The surface covered by the binder on this glyoxalase from Actinomycetes was made largely of loops, together with some strand and helix, and it mixed nonpolar side chains with acidic and basic ones. The binder was a nanobody of 115 residues, numbered here sequentially along its chain. All structures were modelled, and every verdict on binding was computed from them rather than measured.

Target sequence: MRLHHVQVGCPRGGEDDARRFYGEGLGMVEVDKPPLLAGRGGCWFRSYADDRAGGRVVAAEIHVGVDVPATPGRRAHPALVVDHVQELEDIARRLRDLGFVVDTTERHTFPGYERFHAVDAAGNRVEVMAEAGAGRSGDR

Starting nanobody: QLQLVESGGGLVQAGGSMRLSCAASRNSDIISMGWHRQAPGKQRELVAKIVPWYPYYADSVKGRFTISRDNTKNTVYLQMNSLKVEDTAVYYCAALLISDGEYYWGQGTQVTVSS

Predicted starting complex, target first:
């Protein structure tokens, strides 16, 4: 079993604000929706990693769909892993410069990781994480 | 912890207007603030909320209700115009926190619209 994608919502006409968060802020790449789904609005984003053969594979995929109103009690959120703590900090700065809320109160509460939570324009909660330091030497 | 203090409410004639206020004890970790209502014998329903960049409204209140936020006072307002008898309910302020993803609720305020 592996995760294929996570869907989040935006209001109709909110796609450009989603592009600011997921594209400019997170550094994800927008991809075309299948033709059968293209008329529904929204936008799709991917992040890629290199495989052992030097090719590219999809590492994460977010589907932003037109969804109004957002449902109460939404604790569900995607968590995205980046390679280095410096990248985590760079993303946090880009998101704040773009006008998004970034919360660091949980930065050190997950063993072996540093992380933040951010909120997109539509109120979708997103977690971004990096492995702390030199890996898992049994530190706590 | 997070405290939500509602004010406003009361009795108003149909076609009238009313403004509700909800003050939060902090705002740095709030994803959204808004209003839900519960009429007698019905389930609590979303009326309006503010997320970071947008207001959202229930279809039943679009064009009549306006939600707004004063970040300097950590306060959200609901301006209710062209009130109808079916708007009669207890109105609850709600906030969703980023840190735990949980809703927090005010005590509720009664709004009664008479014909």
């Amino acid at each position: 079993m592996r995760l294929h994608h996570v869907q989040v919502g935006c209001p109709r006409g909110g796609e450009d604000d989603a592009r600011r968060f997921y594209g400019e802020g997170l550094g994800m790449v927008e991809v075309d929706k299948p033709p059968l789904l293209a008329g529904r609005g929204g936008c799709w984003f991917r992040s890629y990693a290199d495989d052992r053969a030097g090719g590219r594979v999809v590492a994460a995929e977010i589907h932003v769909g037109v969804d109004v109103p957002a449902t109460p009690g939404r604790r569900a959120h995607p968590a995205l892993v980046v390679d280095h703590v410096q990248e985590l900090e760079d993303i946090a700065r880009r998101l704040r410069d773009l006008g998004f809320v970034v919360d660091t109160t949980e930065r050190h509460t997950f063993p072996g990781y540093e992380r933040f939570h951010a909120v997109d324009a539509a109120g979708n909660r997103v977690e971004v994480m990096a492995e702390a330091g030199a890996g898992r030497s049994g530190d706590r | 912890q997070l405290q939500l203090v509602e004010s406003g409410g009361g009795l108003v004639q149909a076609g009238g207007s009313m403004r509700l206020s909800c003050a939060a004890s902090r705002n740095s970790d709030i994803i959204s603030m808004g209003w839900h209502r519960q009429a007698p014998g019905k389930q609590r329903e979303l009326v309006a909320k503010i997320v970071p960049w947008y207001p959202y409204y229930a279809d039943s209140v679009k064009g009549r209700f306006t939600i707004s936020r004063d970040n300097t006072k950590n306060t959200v307002y609901l301006q209710m115009n062209s009130l109808k008898v079916e708007d009669t309910a207890v109105y609850y302020c709600a906030a969703l926190l980023i840190s735990d993803g949980e809703y927090y609720w005010g005590q509720g305020t009664q709004v009664t619209v008479s014909s």

At the start, CDR1 laid Ile31 against the target's Val119, Gly123 and Arg125. CDR2 covered the target loop around Ala121 and the helix carrying Asp17, while CDR3 reached the target's Asp103 and Arg75. Each mutant carried one swap in the nanobody and was compared with the current lead, initially this starting design.

Ile98Asp, in CDR3, was predicted to bind worse. The isoleucine had rested on the target's Asp103, His117, Ala118 and Val119, with a backbone hydrogen bond to Arg125. The mutant could not be placed reliably, but a carboxylate probably suited neither the nonpolar contacts nor the neighbouring acid.

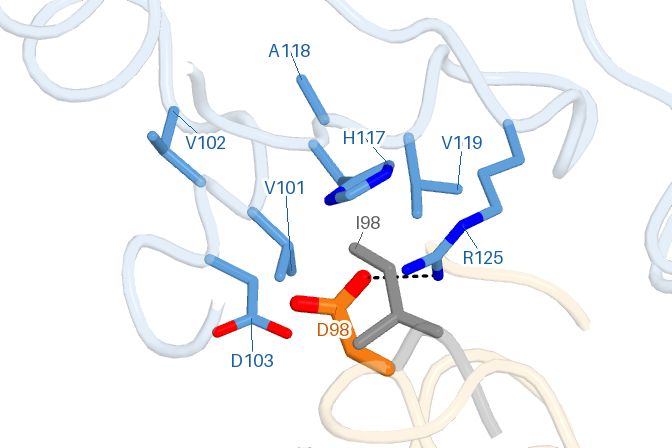
Ile98Asp, with the old side chain in gray, the new one in orange and target residues, including Asp103, Val119 and Arg125, in blue. These views use one predicted model apiece and draw its polar contacts as dashes; the text goes by what most predictions agree on, which may be fewer bonds.

Trp53Arg, in CDR2, left computed binding about level. Tryptophan had touched the target's Asp17, Arg20, Phe100 and Ala121. Arginine kept the packing and backbone hydrogen bond with Ala121 and formed a salt bridge to Asp17, but lay near the like charge of Arg20, and the binder's Tyr54 stopped packing against Asp17. Gains and losses apparently cancelled, and tryptophan stayed.

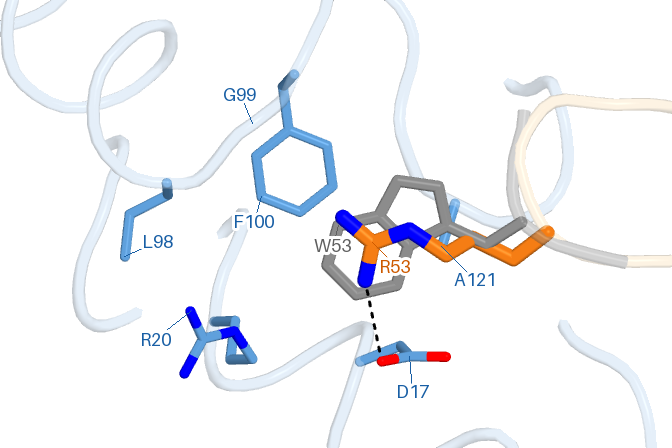
Trp53Arg among the target's Asp17, Arg20, Phe100 and Ala121.

With Val51Ser, also in CDR2, computed binding went down. Valine had lain against the target's Ala122 and Gly123. The new contacts were uncertain, though a small, polar serine would plausibly cover that loop less well.

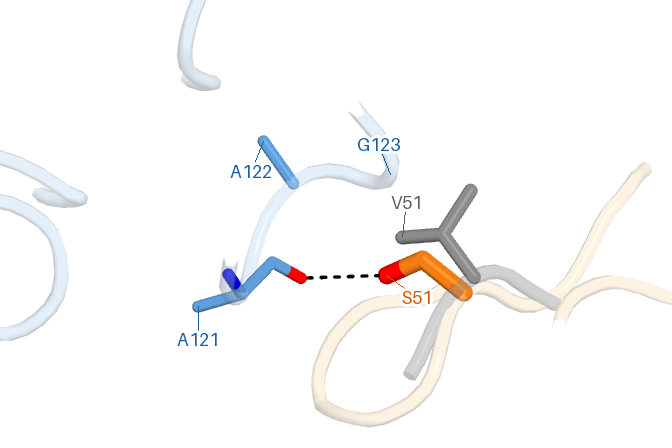
Val51Ser beside the target's Ala121, Ala122 and Gly123.

The CDR2 swap Tyr56Leu ranked worse. Tyrosine had leaned on the target's Val68, and the leucine mutant gave no dependable arrangement to inspect. Nonpolar character alone seemed unable to replace the ring and its hydroxyl.

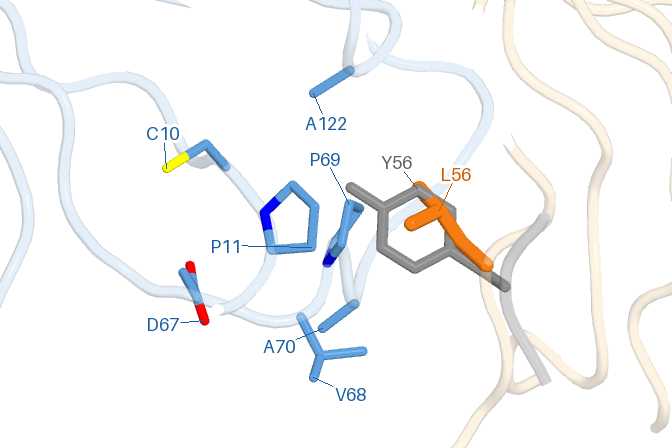
Tyr56Leu near the target's Pro11, Val68, Pro69 and Ala70.

Ser28Asn, in CDR1, had an essentially neutral predicted effect and was not kept. Both side chains only grazed the target's Val101, while the binder's Ile98 exchanged contact with the target's Ala118 for Val101. At the rim, one small polar residue appeared to serve as well as the other.

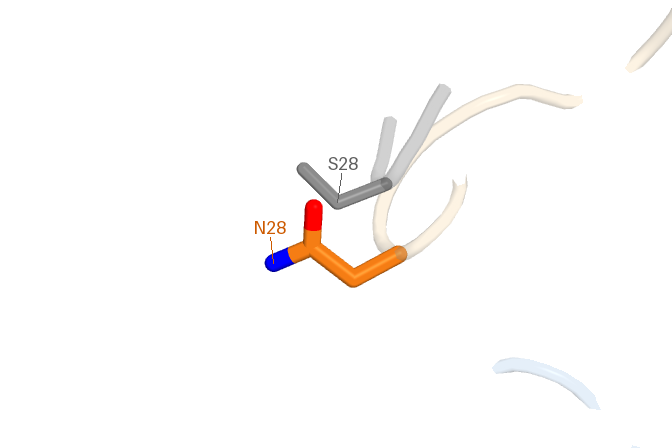
Ser28Asn, with no target residue near enough to be drawn.

Tyr56Ile was expected to reduce affinity. It removed the ring that had met the target's Val68, and the resulting model was too uncertain to read. Two differently branched aliphatic residues had now fallen short, suggesting that tyrosine's flat shape, reach or hydroxyl mattered.

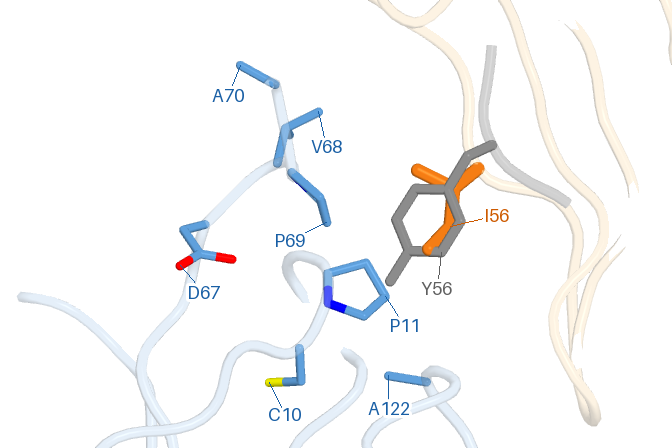
Tyr56Ile with the target's Pro11, Val68, Pro69 and Ala122.

For Glu102Gln, in CDR3, the predicted effect was negative. Glutamate had packed against the target's Arg75 and formed a salt bridge with it. Glutamine offered nearly the same shape without the charge, so loss of the ion pair was the likely cause, although the mutant's geometry remained unsettled.

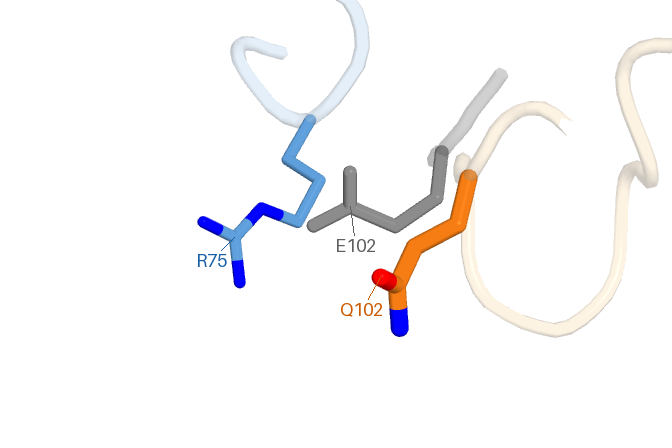
Glu102Gln next to the target's Arg75.

Next along CDR3, Tyr103Ile ranked about the same, and the current lead stood. Tyrosine had only brushed the target's Arg74, and isoleucine found no lasting partner. The binder's Ile31 also lost its contact with the target's Gly123. The ring seemed to contribute little in this setting.

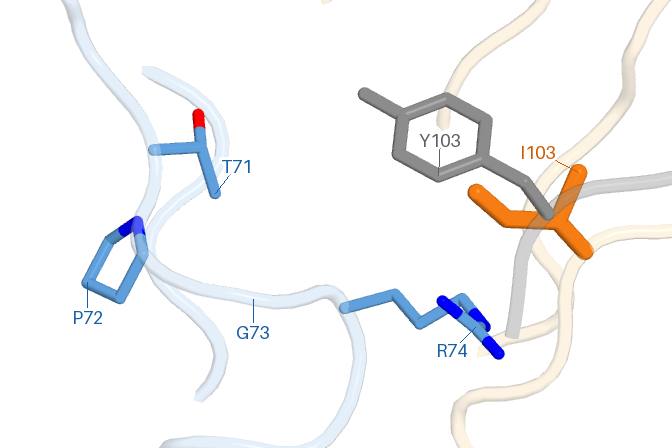
Tyr103Ile alongside the target's Thr71, Pro72, Gly73 and Arg74.

Computed binding went down sharply with Tyr54Glu. This CDR2 tyrosine had nestled among the target's Pro11, Asp17, Ala121 and Ala122, making a hydrogen bond to Asp17. No trustworthy placement emerged for the mutant. Glutamate presumably gave up the ring's broad packing and faced the aspartate with a repelling charge in place of a hydrogen bond donor.

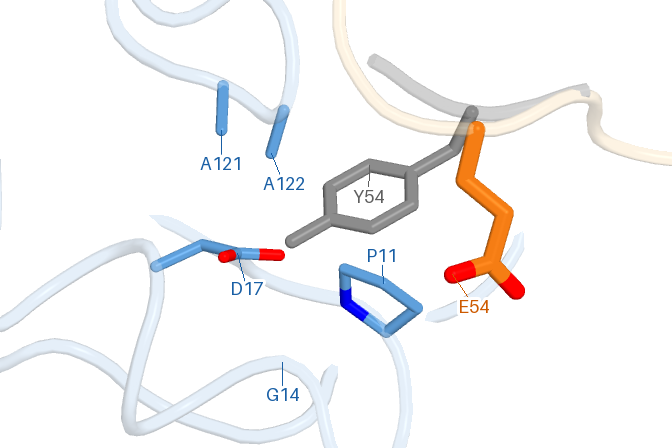
Tyr54Glu, laid onto the earlier design's pose, with the target's Pro11, Asp17, Ala121 and Ala122.

Asp29Tyr, in CDR1, was predicted to bind about equally well and was set aside. Aspartate had scarcely reached the target's Asp103, whereas tyrosine packed against both Val101 and Asp103. The binder's Ile98 again traded the target's Ala118 for Val101. Removing the charge and adding contact were apparently not sufficient by themselves.

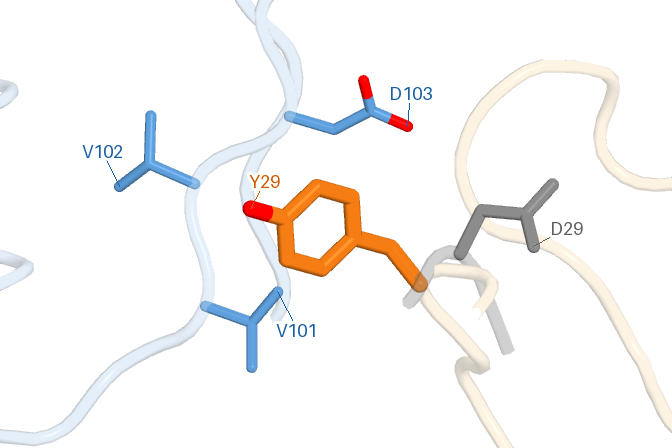
Asp29Tyr by the target's Val101, Val102 and Asp103.

Asp29Asn was expected to enhance affinity, and this mutant became the current lead. Asparagine also packed against the target's Val101 and Asp103, but added a hydrogen bond to Asp103. The binder's Ile98 made the same trade as before, and its Ser99 gained contact with the target's Thr105. Since tyrosine had also removed the charge, the advantage probably lay in a compact amide placed to donate to the target's carboxylate.

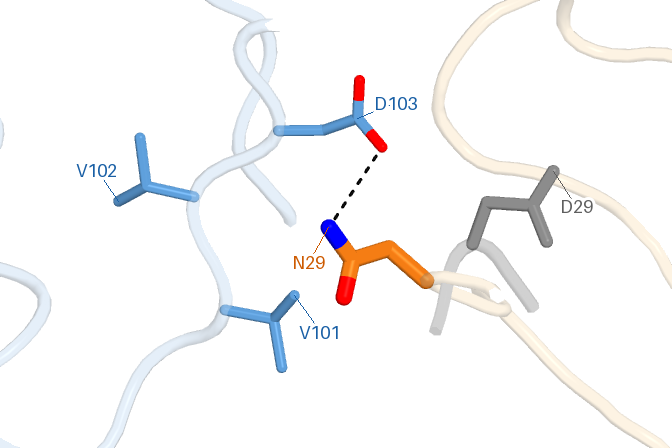
Asp29Asn by the target's Val101, Val102 and Asp103.

On that background, Tyr56Arg ranked far worse. In the current lead, the tyrosine only skimmed the target's Pro11 and Ala122, and the arginine mutant could not be modelled with confidence. Such light contacts did not explain so large a drop, although the direction matched the leucine and isoleucine swaps.

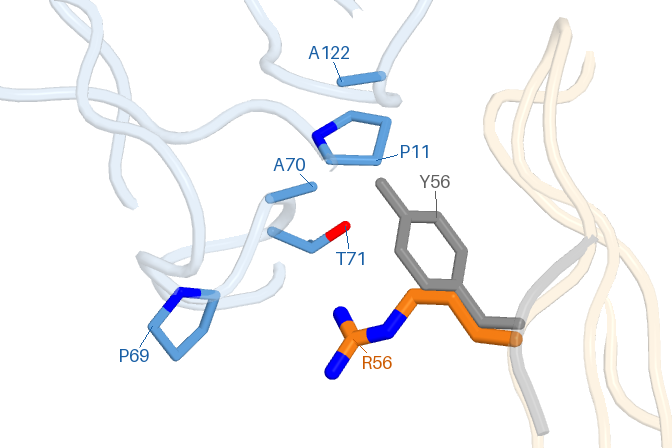
Tyr56Arg near the target's Pro11, Pro69, Ala70 and Ala122.

With Pro52Gly, in CDR2, computed binding went up greatly, making Asp29Asn/Pro52Gly the current lead. Proline had sat on the target's Val119, while glycine made only glancing contact with Asp120, Ala121 and Gly123. Around it, the binder's Val51 moved from the target's Ala122 and Gly123 to Pro72, its Trp53 gained the target's Gly99, and its Asp100 made a backbone hydrogen bond to the target's Arg75. The binder's Ile31 lost contact with the target's Arg125. Freed from proline's ring, the backbone may have let the wider interface settle more favorably.

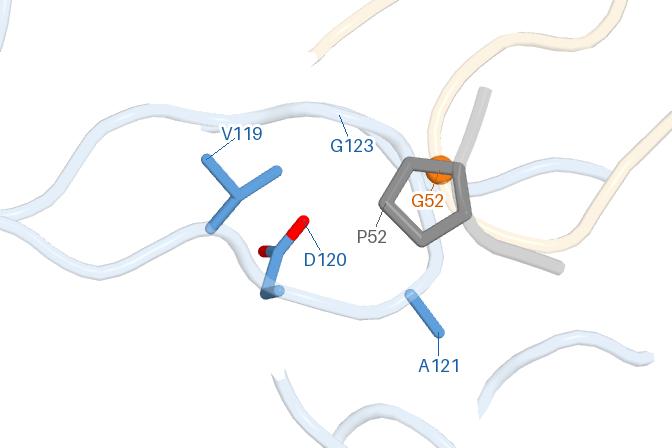
Pro52Gly opposite the target's Val119, Asp120, Ala121 and Gly123.

Ile98Val was predicted to bind better and was carried into the current lead. Valine kept the packing against the target's Asp103 and Val119 and the backbone hydrogen bond to Arg125, but no longer reached Val101. The contacts alone did not explain the gain; the shorter nonpolar side chain may simply have fitted more easily.

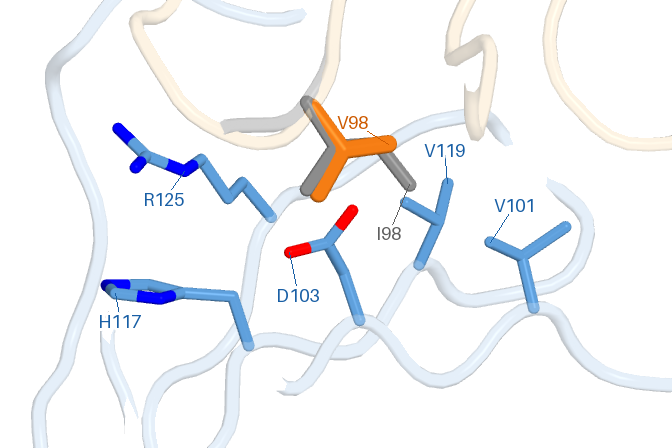
Ile98Val amid the target's Val101, Asp103, Val119 and Arg125.

Tyr103Glu made no appreciable difference to predicted affinity and was not retained. By now the tyrosine packed against the target's Arg74. Glutamate preserved that contact and added a salt bridge, but the binder's Glu102 lost its own bridge to the same arginine. One ion pair seemed merely to have replaced another.

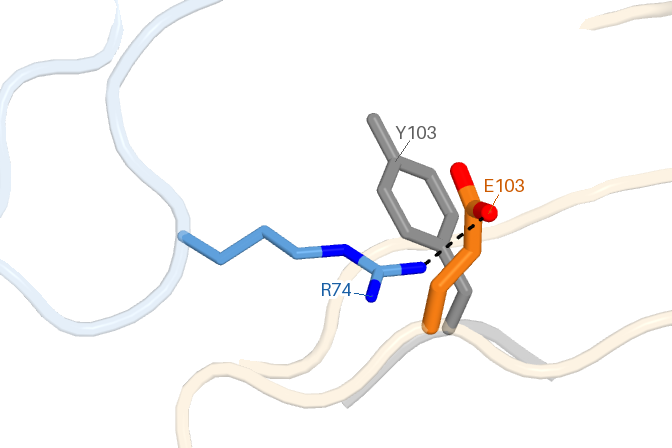
Tyr103Glu beside the target's Arg74.

The predicted effect of Val51Tyr was strongly negative. Valine had rested on the target's Pro72, whereas tyrosine lay against Ala122 and Gly123. The bulky ring may have disturbed the arrangement that came with the binder's Gly52. Together with the serine mutant, this suggested a site suited to a compact nonpolar residue.

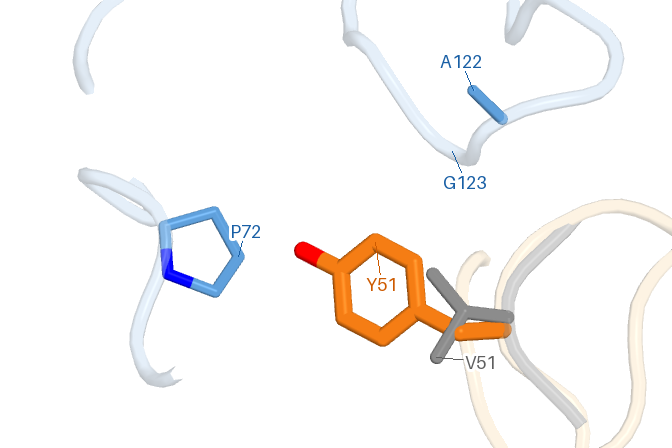
Val51Tyr with the target's Pro72, Ala122 and Gly123.

Val98Asp was expected to reduce affinity greatly. Valine had packed against the target's Asp103 and Val119; aspartate instead met Arg125 in a salt bridge and brought its charge close to Asp103. The binder's Ser99 lost its contact with the target's Thr105 and its backbone hydrogen bond to Arg125, and the binder's Glu102 lost its bridge to the target's Arg74. The new ion pair probably could not offset the repulsion and lost contacts, consistent with Ile98Asp.

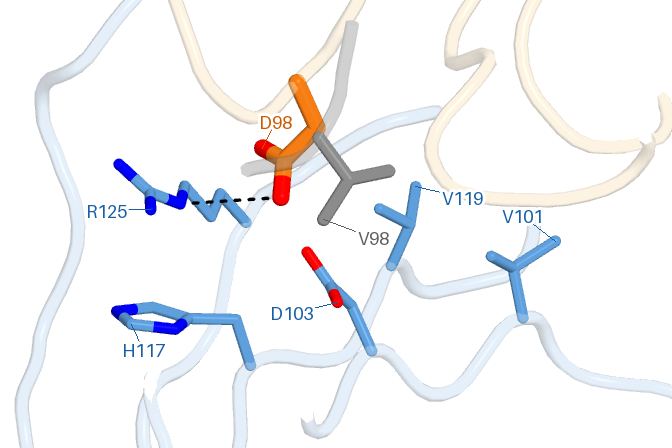
Val98Asp amid the target's Asp103, His117, Val119 and Arg125.

The best design overall was Asp29Asn/Pro52Gly/Ile98Val, which was predicted to bind far better than the start and had a confidently modelled interface.

Its sequence: QLQLVESGGGLVQAGGSMRLSCAASRNSNIISMGWHRQAPGKQRELVAKIVGWYPYYADSVKGRFTISRDNTKNTVYLQMNSLKVEDTAVYYCAALLVSDGEYYWGQGTQVTVSS

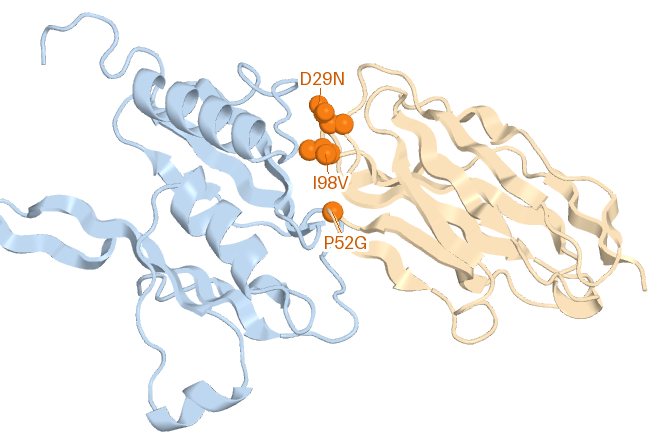
The whole final complex, with the target in pale blue, the binder in pale orange and the side chains that differ from the start as orange spheres.

Taken together, the predictions favored a binder that engaged this target with all three CDRs. In CDR1, they preferred asparagine at 29, hydrogen bonded to the target's Asp103. In CDR2, they favored a compact valine at 51, a flexible glycine at 52, tyrosine at 54 to pack and bond with the target's Asp17, and tyrosine at 56, while 53 accepted tryptophan or arginine. In CDR3, they favored a small nonpolar residue at 98, over the target's Val119, and an acid at 102, facing the target's Arg74 and Arg75. Binder positions 28 and 103 tolerated the swaps tried. The choices to avoid, by these predictions, were an acid at 54 or 98, a small polar or bulky aromatic residue at 51, an aliphatic or basic residue at 56, and loss of the charge at 102.